Interviewer: The target is a Nif11 domain-containing protein from Cyanophyceae: MAKQNAAQLLKAVKENQALKQRLKATENPEAFIKIAKESGYDFTQEELETEINKLSEEDLAAIINPGWGPRKHIHPR

The starting antibody Fv, numbered sequentially along each chain, is: VH: QVQLQESGAGLVKPSETLSLTCGVAGGSSSLYSRSWIRQPPGKGLEWIGEIMLRPFTFYNPSLKSRVTISVDTSKSQFSLKLSSVTAADTAVYYCARAGTPEGLIDYFAYWGQGTLVTVSS VL: DIQMTQSPSILSASVGDRVTITCRASQSISNYLAWYQQKPGKAPTLVIYDASNLLSGVPSRFSGTESGTEFTLTISSLQPDDFATYYCQQAYSLPLTFGQGTKLEIK

Co-folded model of the target and the binder:
């Protein structure tokens, strides 16, 4: 069965608010990839990096916690 | 397996701009906080700043007016520019990455070897 | 900014000694503290994270504890390889800050 990739995930989150919120709540890349895999998207950190680097800053901020660690010193969430 | 290496000029004239690049190999690192940290000879460590994902940079307030950290996504590199340098900016400059598979965010598990930058006329 | 104050600045000890290095934070930082070891001419290496957790591969003679805003690094039986400068670093808030360092000299 063909697995959906990182580019497909990033497209899907524009139309799936629940998945978007789960992904935005993650604290690190490993947790992001784990949640994506539970939702049917399988990719490596390198593959995720490639797709994230194509996004505009606005699109990136919409789906990923800035700082990827909801620590007090990097709070905007 | 993650490997970081600093590169750039080791001698900079006063009032000019110090410019360094950190090459990153051995894994995806643009998803983790990446920092510049410096150590004047015989002295302690000073965190200069970090870049997380590309819109999110944070600088030590002591250096904020003079520092820029940026990323070149096409080359798996991030860089430091420090303007208007003086002899006080002479230091070993390290690039470092926070985080491990265990989630050690903002603890620097990976360091470059360091490069001495001397500010001298 | 959170100031991290290390003591002592220099510690001389003999092989086999139990040594303790202290780091005090100027405010609560929870357990967001790391200890680094730095040997001359080398980059720092992470020893302890989250105040008390030993990084994989670090000898078990190293340990860390916390009490309020005071953090300690202990080496239970000092070995020649432990000659180094040690730094604490808080990870509670930006800017990230380090203690001024403790140079551990082996007699």
């Amino acid at each position: 069965m063909a697995k959906q990739n990182a580019a497909q995930l990033l497209k899907a989150v524009k139309e799936n608010q629940a998945l978007k919120q789960r992904l935005k709540a993650t604290e690190n890349p490993e947790a992001f990839i784990k949640i994506a895999k539970e939702s049917g998207y399988d990719f490596t950190q390198e593959e995720l990096e490639t797709e994230i680097n194509k996004l505009s800053e606005e699109d990136l901020a919409a789906i990923i916690n800035p700082g990827w660690g909801p620590r007090k010193h990097i709070h905007p969430r | 397996q993650v490997q970081l290496q600093e590169s750039g000029a080791g001698l900079v004239k006063p009032s000019e701009t110090l410019s360094l690049t950190c090459g990153v190999a051995g894994g995806s690192s643009s998803l983790y906080s990446r920092s510049w940290i410096r150590q004047p000879p015989g002295k302690g460590l000073e965190w200069i700043g970090e870049i997380m994902l590309r819109p999110f940079t944070f600088y030590n307030p002591s250096l904020k007016s003079r520092v820029t950290i940026s990323v070149d996504t096409s080359k798996s590199q991030f860089s430091l520019k420090l303007s208007s340098v003086t002899a006080a900016d002479t230091a070993v400059y390290y690039c470092a990455r926070a985080g491990t598979p265990e989630g050690l965010i903002d603890y620097f598990a990976y360091w470059g070897q360091g490069t001495l930058v001397t500010v001298s006329s | 900014d959170i100031q991290m104050t290390q003591s002592p600045s220099i510690l001389s000890a003999s092989v086999g000694d139990r040594v303790t290095i202290t780091c005090r934070a100027s405010q609560s930082i929870s357990n967001y503290l790391a200890w680094y070891q730095q040997k001359p001419g080398k980059a720092p290496t992470l020893v302890i994270y989250d105040a008390s957790n030993l990084l994989s591969g670090v000898p078990s003679r190293f340990s860390g504890t916390e009490s309020g805003t005071e953090f300690t690094l202990t080496i239970s039986s000092l070995q020649p390889d432990d000659f180094a400068t040690y730094y604490c670093q808080q990870a509670y808030s930006l800017p990230l800050t380090f203690g001024q360092g403790t140079k551990l000299e082996i007699k």

Designer: All structures and outcomes here are computed predictions, not experimental measurements.

Interviewer: Does heavy-chain S28F reduce affinity for the target?

Designer: Yes, predicted affinity decreases. The serine lies against target Q45 and E49 and hydrogen-bonds to E49. Phenylalanine is bulkier and cannot make that bond, which may explain the drop, though the candidate has no reliable structure. The starting design remains our reference.

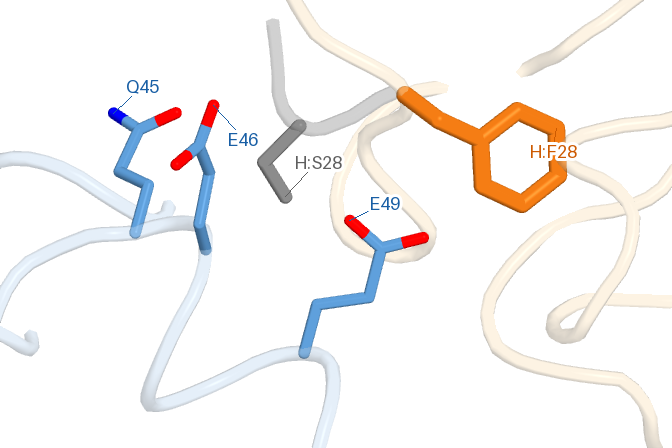
Heavy-chain S28F is overlaid on the reference pose near target Q45, E46 and E49, with the old side chain gray, the new one orange and target residues blue. These views use one predicted model apiece and draw its polar contacts as dashes; only those that persist from model to model count as bonds in the text.

Interviewer: Would light-chain L94V hurt the binder's grip?

Designer: No, predicted binding holds steady. Leucine rests against target I74, while the shorter valine only grazes target R71. The I74 contact seems dispensable here, but with no gain, the reference stays.

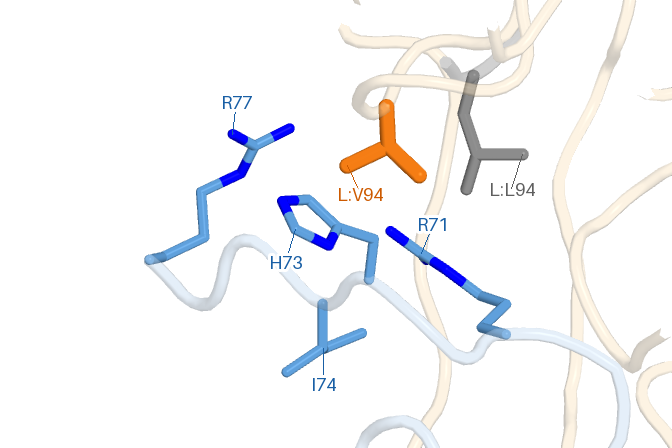
Light-chain L94V is shown with target R71, H73, I74 and R77.

Interviewer: I'm considering ordering heavy-chain Y32N + heavy-chain F56H + light-chain L94R. Does it bind better or worse than the reference?

Designer: Worse; predicted binding drops. In the reference, the tyrosine meets target P29, E30 and Q45, the phenylalanine meets A61 and P66, and the leucine meets I74. Polar replacements may sacrifice packing, but the candidate's pose is uncertain and no single mutation can be blamed.

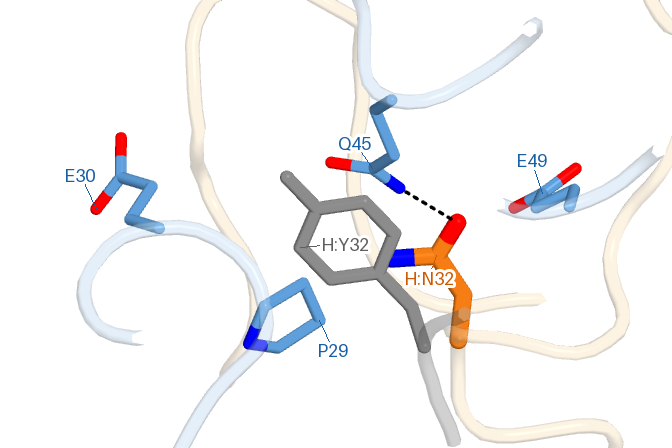
Heavy-chain Y32N is shown with target P29, E30, Q45 and E49.

Interviewer: Is heavy-chain L31I + R54K an upgrade?

Designer: No, a predicted downgrade. The leucine nestles among target P29, Q45, L48, E49 and W68, and the arginine hydrogen-bonds to the target backbone at I52 and L55. Isoleucine branches earlier, and lysine lacks arginine's forked hydrogen-bond donor group. Either could matter, and there is no dependable pose to inspect.

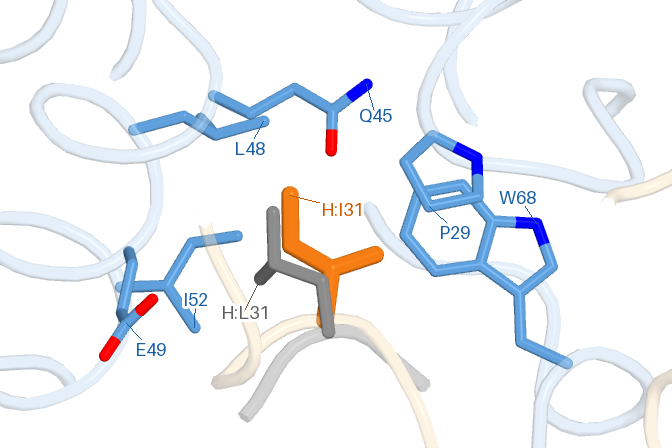
Heavy-chain L31I is shown among target P29, Q45, L48, E49 and W68.

Interviewer: Would I regret ordering heavy-chain S28Y + heavy-chain M52T + light-chain Y92S?

Designer: Probably; modelled binding gets worse, and the new contacts are unclear. The candidate replaces the serine bonded to target E49, a methionine skimming target G67 and W68, and a tyrosine whose backbone bonds to target H73. An aromatic ring may again fit poorly at heavy-chain 28, but the effects are entangled.

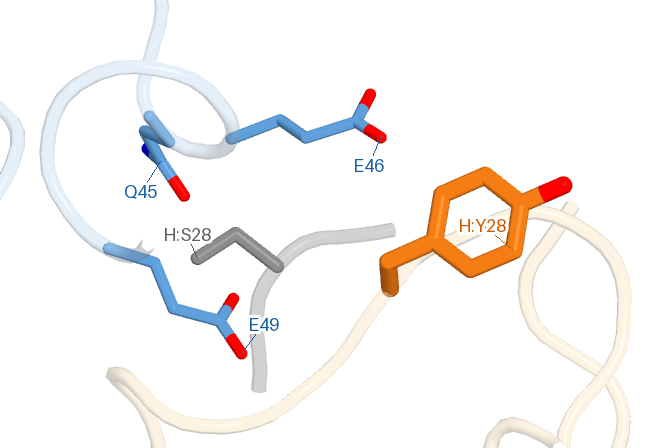
Heavy-chain S28Y is shown with target Q45, E46 and E49.

Interviewer: Does heavy-chain G27Y + R54G reduce affinity?

Designer: Yes, computed affinity decreases, and the binder cannot be placed with confidence. Heavy-chain G27 has no consistent target contact, whereas R54G removes the side chain reaching target I52, N53 and L55. That loss is a plausible cause, though the added tyrosine may contribute.

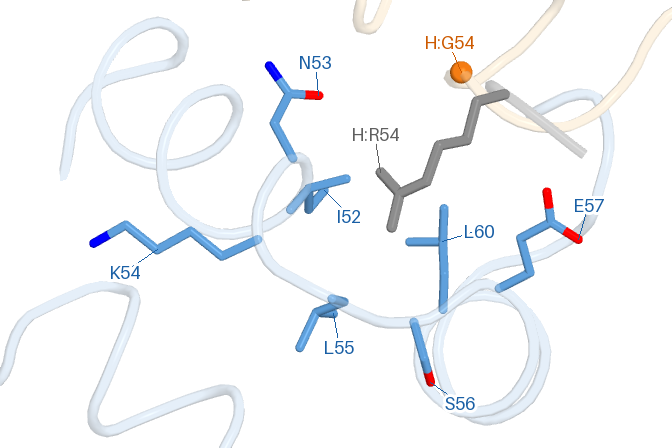
Heavy-chain R54G is overlaid on the reference pose near target I52, N53 and L55.

Interviewer: Would heavy-chain Y32N alone hurt the grip?

Designer: Yes, it is expected to weaken binding. Tyrosine lies against target P29 while hydrogen-bonding to E30 and Q45. Asparagine can also form hydrogen bonds, but is probably too short to do both jobs. Its placement is unresolved.

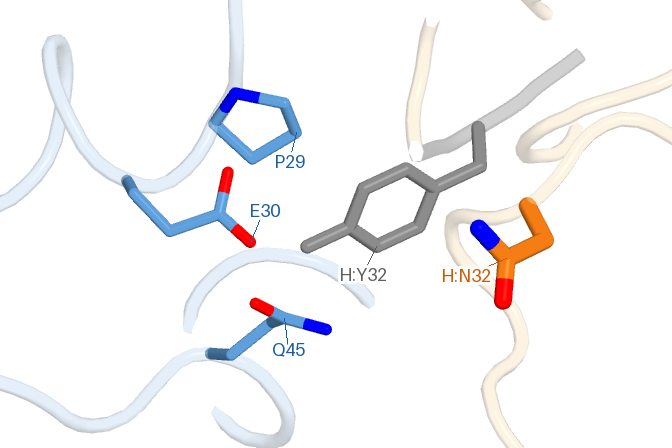
Heavy-chain Y32N is shown with target P29, E30 and Q45.

Interviewer: Does heavy-chain R54I bind better or worse than the reference?

Designer: Worse; predicted binding drops. An isoleucine side chain cannot replace arginine's hydrogen bonds to the target backbone at I52 and L55. No trustworthy pose emerges, but this isolated mutation suggests the arginine matters, consistent with the lysine and glycine candidates.

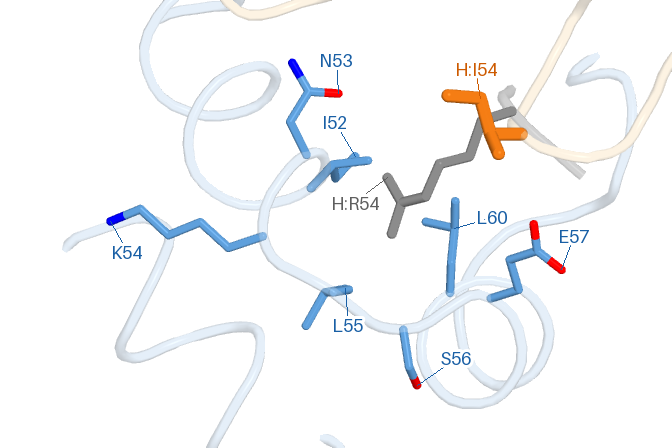
Heavy-chain R54I is overlaid on the reference pose near target I52, N53 and L55.

Interviewer: Is heavy-chain S30R + heavy-chain M52L + light-chain L94Y an upgrade?

Designer: No, it models as a downgrade. In the reference, the serine hydrogen-bonds to target E49, the methionine brushes G67 and W68, and the leucine contacts I74. The candidate's arrangement is uncertain, so the contacts don't explain the loss.

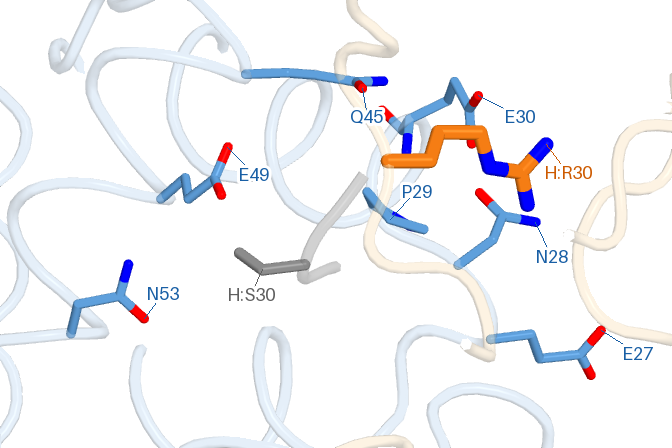
Heavy-chain S30R is overlaid on the reference pose near target Q45, E49 and N53.

Interviewer: Is heavy-chain L53F something I'd regret ordering?

Designer: Probably; predicted binding gets worse. This CDR-H2 leucine sits against target L60 and I64. Phenylalanine is also hydrophobic, but its larger, rigid ring may not fit that patch. There is no reliable pose to confirm this.

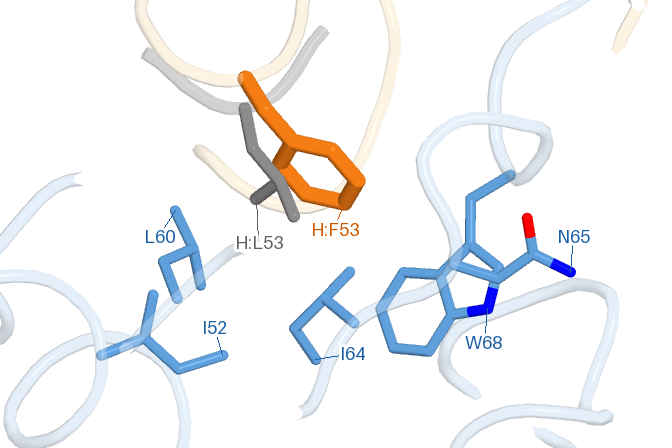
Heavy-chain L53F is shown with target I52, L60, I64, N65 and W68.

Interviewer: Does heavy-chain S33P + light-chain S93D reduce affinity?

Designer: No, predicted affinity increases, and this candidate becomes the reference. Proline settles against target R71, where serine had no lasting contact. Light-chain 93 trades a faint touch on target H73 for faint ones on I74 and R77. Proline may stiffen its loop, and aspartate may suit this basic stretch of the target, but neither is isolated. The gain comes despite heavy-chain S28 losing its bond to target E49 and heavy-chain T73 losing contact with target N53.

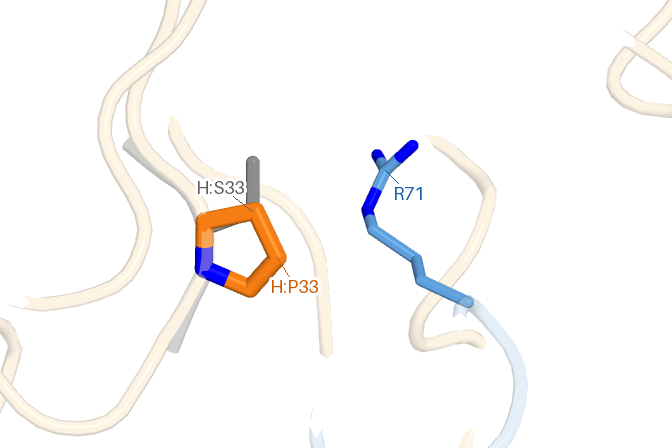
Heavy-chain S33P is shown with target R71.

Interviewer: Would heavy-chain P101G hurt the grip?

Designer: No, it greatly improves modelled binding and is carried into the reference. The CDR-H3 proline only grazes target E30, whereas glycine hydrogen-bonds to it through the backbone. Glycine offers both flexibility and the backbone NH that proline lacks, which may be what allows that bond.

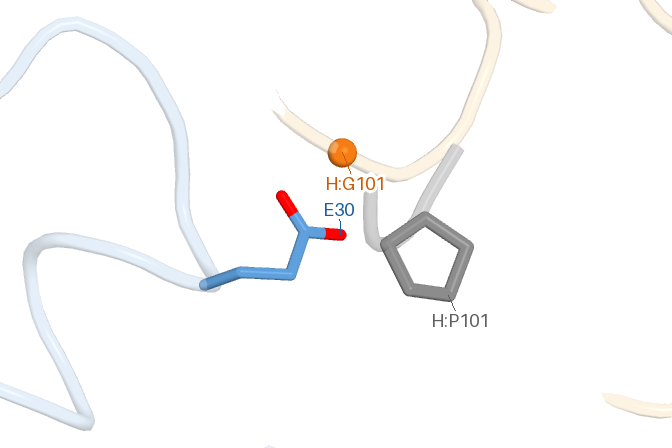
Heavy-chain P101G is shown near target E30, with the previous binder overlaid on the new pose.

Interviewer: Does heavy-chain Y32S + E102K bind better or worse than that reference?

Designer: Far worse; predicted binding drops sharply, with no dependable pose. Serine probably cannot span target P29, E30 and Q45 as tyrosine does, echoing Y32N. The glutamate only brushes target N28, but reversing its charge could also contribute.

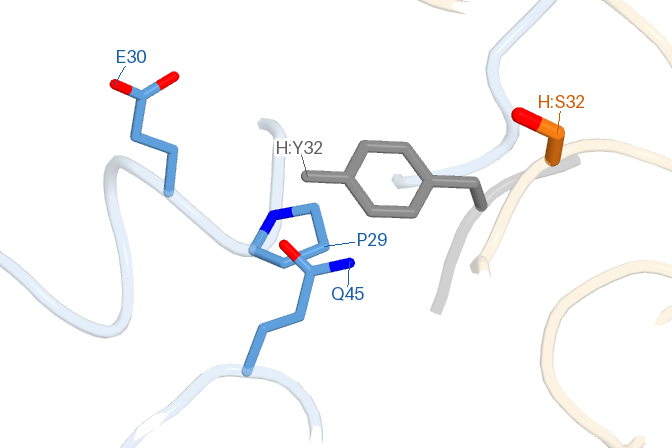
Heavy-chain Y32S is shown with target P29, E30 and Q45.

Interviewer: Is heavy-chain L31I on its own an upgrade?

Designer: No, a large predicted downgrade. Isoleucine keeps leucine's contacts with target P29 and E49 but loses Q45. Elsewhere, heavy-chain S30 gains a hydrogen bond to target N53 and heavy-chain D106 a salt bridge with target K72, yet these don't compensate. Branching next to the backbone may spoil the fit, though the contacts hardly explain so large a drop.

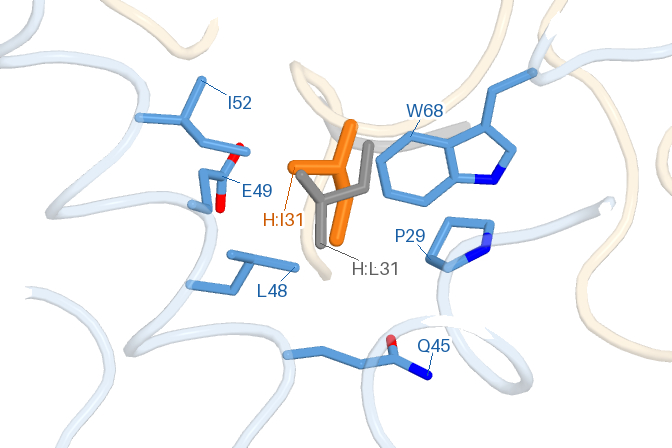
Heavy-chain L31I is shown with target P29, Q45, L48, E49, I52 and W68.

Interviewer: Would I regret ordering heavy-chain S30R + F56Y + D106H?

Designer: No, it improves computed binding and becomes the reference. Arginine gives up serine's side-chain bond to target E49, keeps the backbone bond and packing there, and hydrogen-bonds to target N53. Tyrosine retains phenylalanine's contacts with target L60, I64 and P66, adds N65 and P76, and bonds to the I64 backbone, presumably through its hydroxyl. Histidine exchanges aspartate's contact with target P70 for a hydrogen bond to the G69 backbone. Light-chain Y92 also gains a backbone-to-backbone bond with target K72.

None of the three earns the credit alone. S30R also appears in an earlier losing candidate, so a failed combination need not rule out its parts.

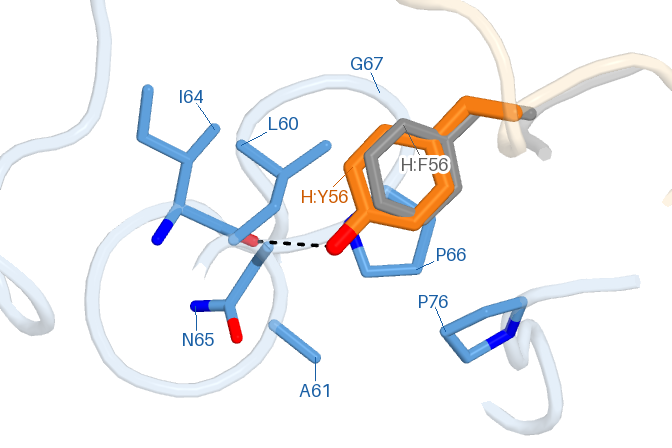
Heavy-chain F56Y is shown with target L60, I64, N65, P66 and P76.

Interviewer: Does heavy-chain S29T + light-chain L94D reduce affinity?

Designer: Yes, predicted affinity falls steeply. Serine's backbone bond to target E49 fades to a faint touch with threonine. Aspartate replaces leucine's packing against target I74 with salt bridges to R71 and R77. Meanwhile, heavy-chain Y56 picks up target A61 but stops packing against I64 and N65, and light-chain Y92 loses its bond with target K72. The salt bridges apparently fail to offset those losses, and either mutation could be responsible.

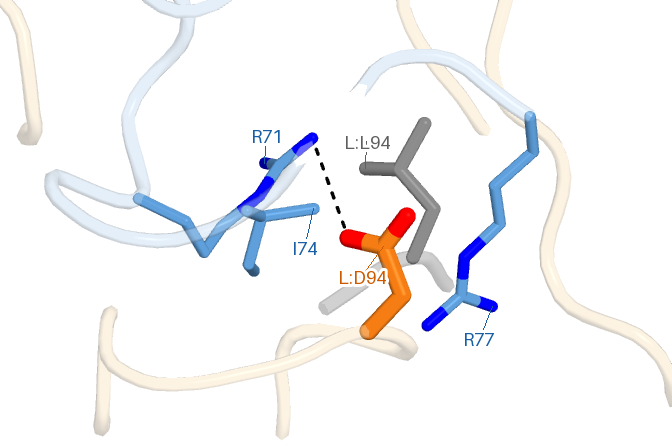
Light-chain L94D is shown with target R71, I74 and R77.

Interviewer: Which design is best overall?

Designer: The one carrying heavy-chain S30R + S33P + F56Y + P101G + D106H and light-chain S93D. It is predicted to bind far better than the start, with a confidently modelled interface. Its sequence is: VH: QVQLQESGAGLVKPSETLSLTCGVAGGSSRLYPRSWIRQPPGKGLEWIGEIMLRPYTFYNPSLKSRVTISVDTSKSQFSLKLSSVTAADTAVYYCARAGTGEGLIHYFAYWGQGTLVTVSS VL: DIQMTQSPSILSASVGDRVTITCRASQSISNYLAWYQQKPGKAPTLVIYDASNLLSGVPSRFSGTESGTEFTLTISSLQPDDFATYYCQQAYDLPLTFGQGTKLEIK

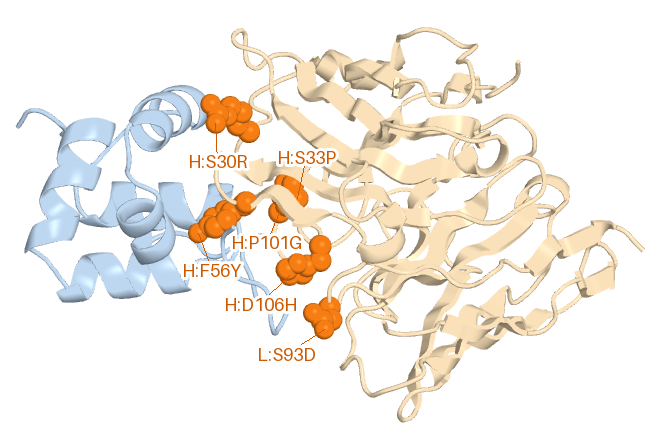
The final complex is shown with the target pale blue, the binder pale orange and side chains that differ from the start as orange spheres.

Interviewer: So what does this target want from a binder?

Designer: The predictions favor an interface led by the heavy chain. In CDR-H1, they favor leucine at 31 against target P29, Q45, L48 and E49, and tyrosine at 32 reaching target E30 and Q45. Small serines at heavy-chain 28 and 29 hydrogen-bond to target E49, and arginine at 30 reaches target N53.

In CDR-H2, they favor leucine at 53 on target L60 and I64, arginine at 54 bonding to the target backbone, and, in combination, tyrosine at 56. In CDR-H3, glycine at 101 gives the clearest single gain. The light chain meets the target's basic tail, with leucine at 94 against target I74, although valine does about as well there in the starting design.

The predictions argue against aromatic bulk at heavy-chain 28 or 53, isoleucine at 31, short side chains at 32, and replacing the arginine at 54. They also caution against trading established packing and backbone bonds for new salt bridges.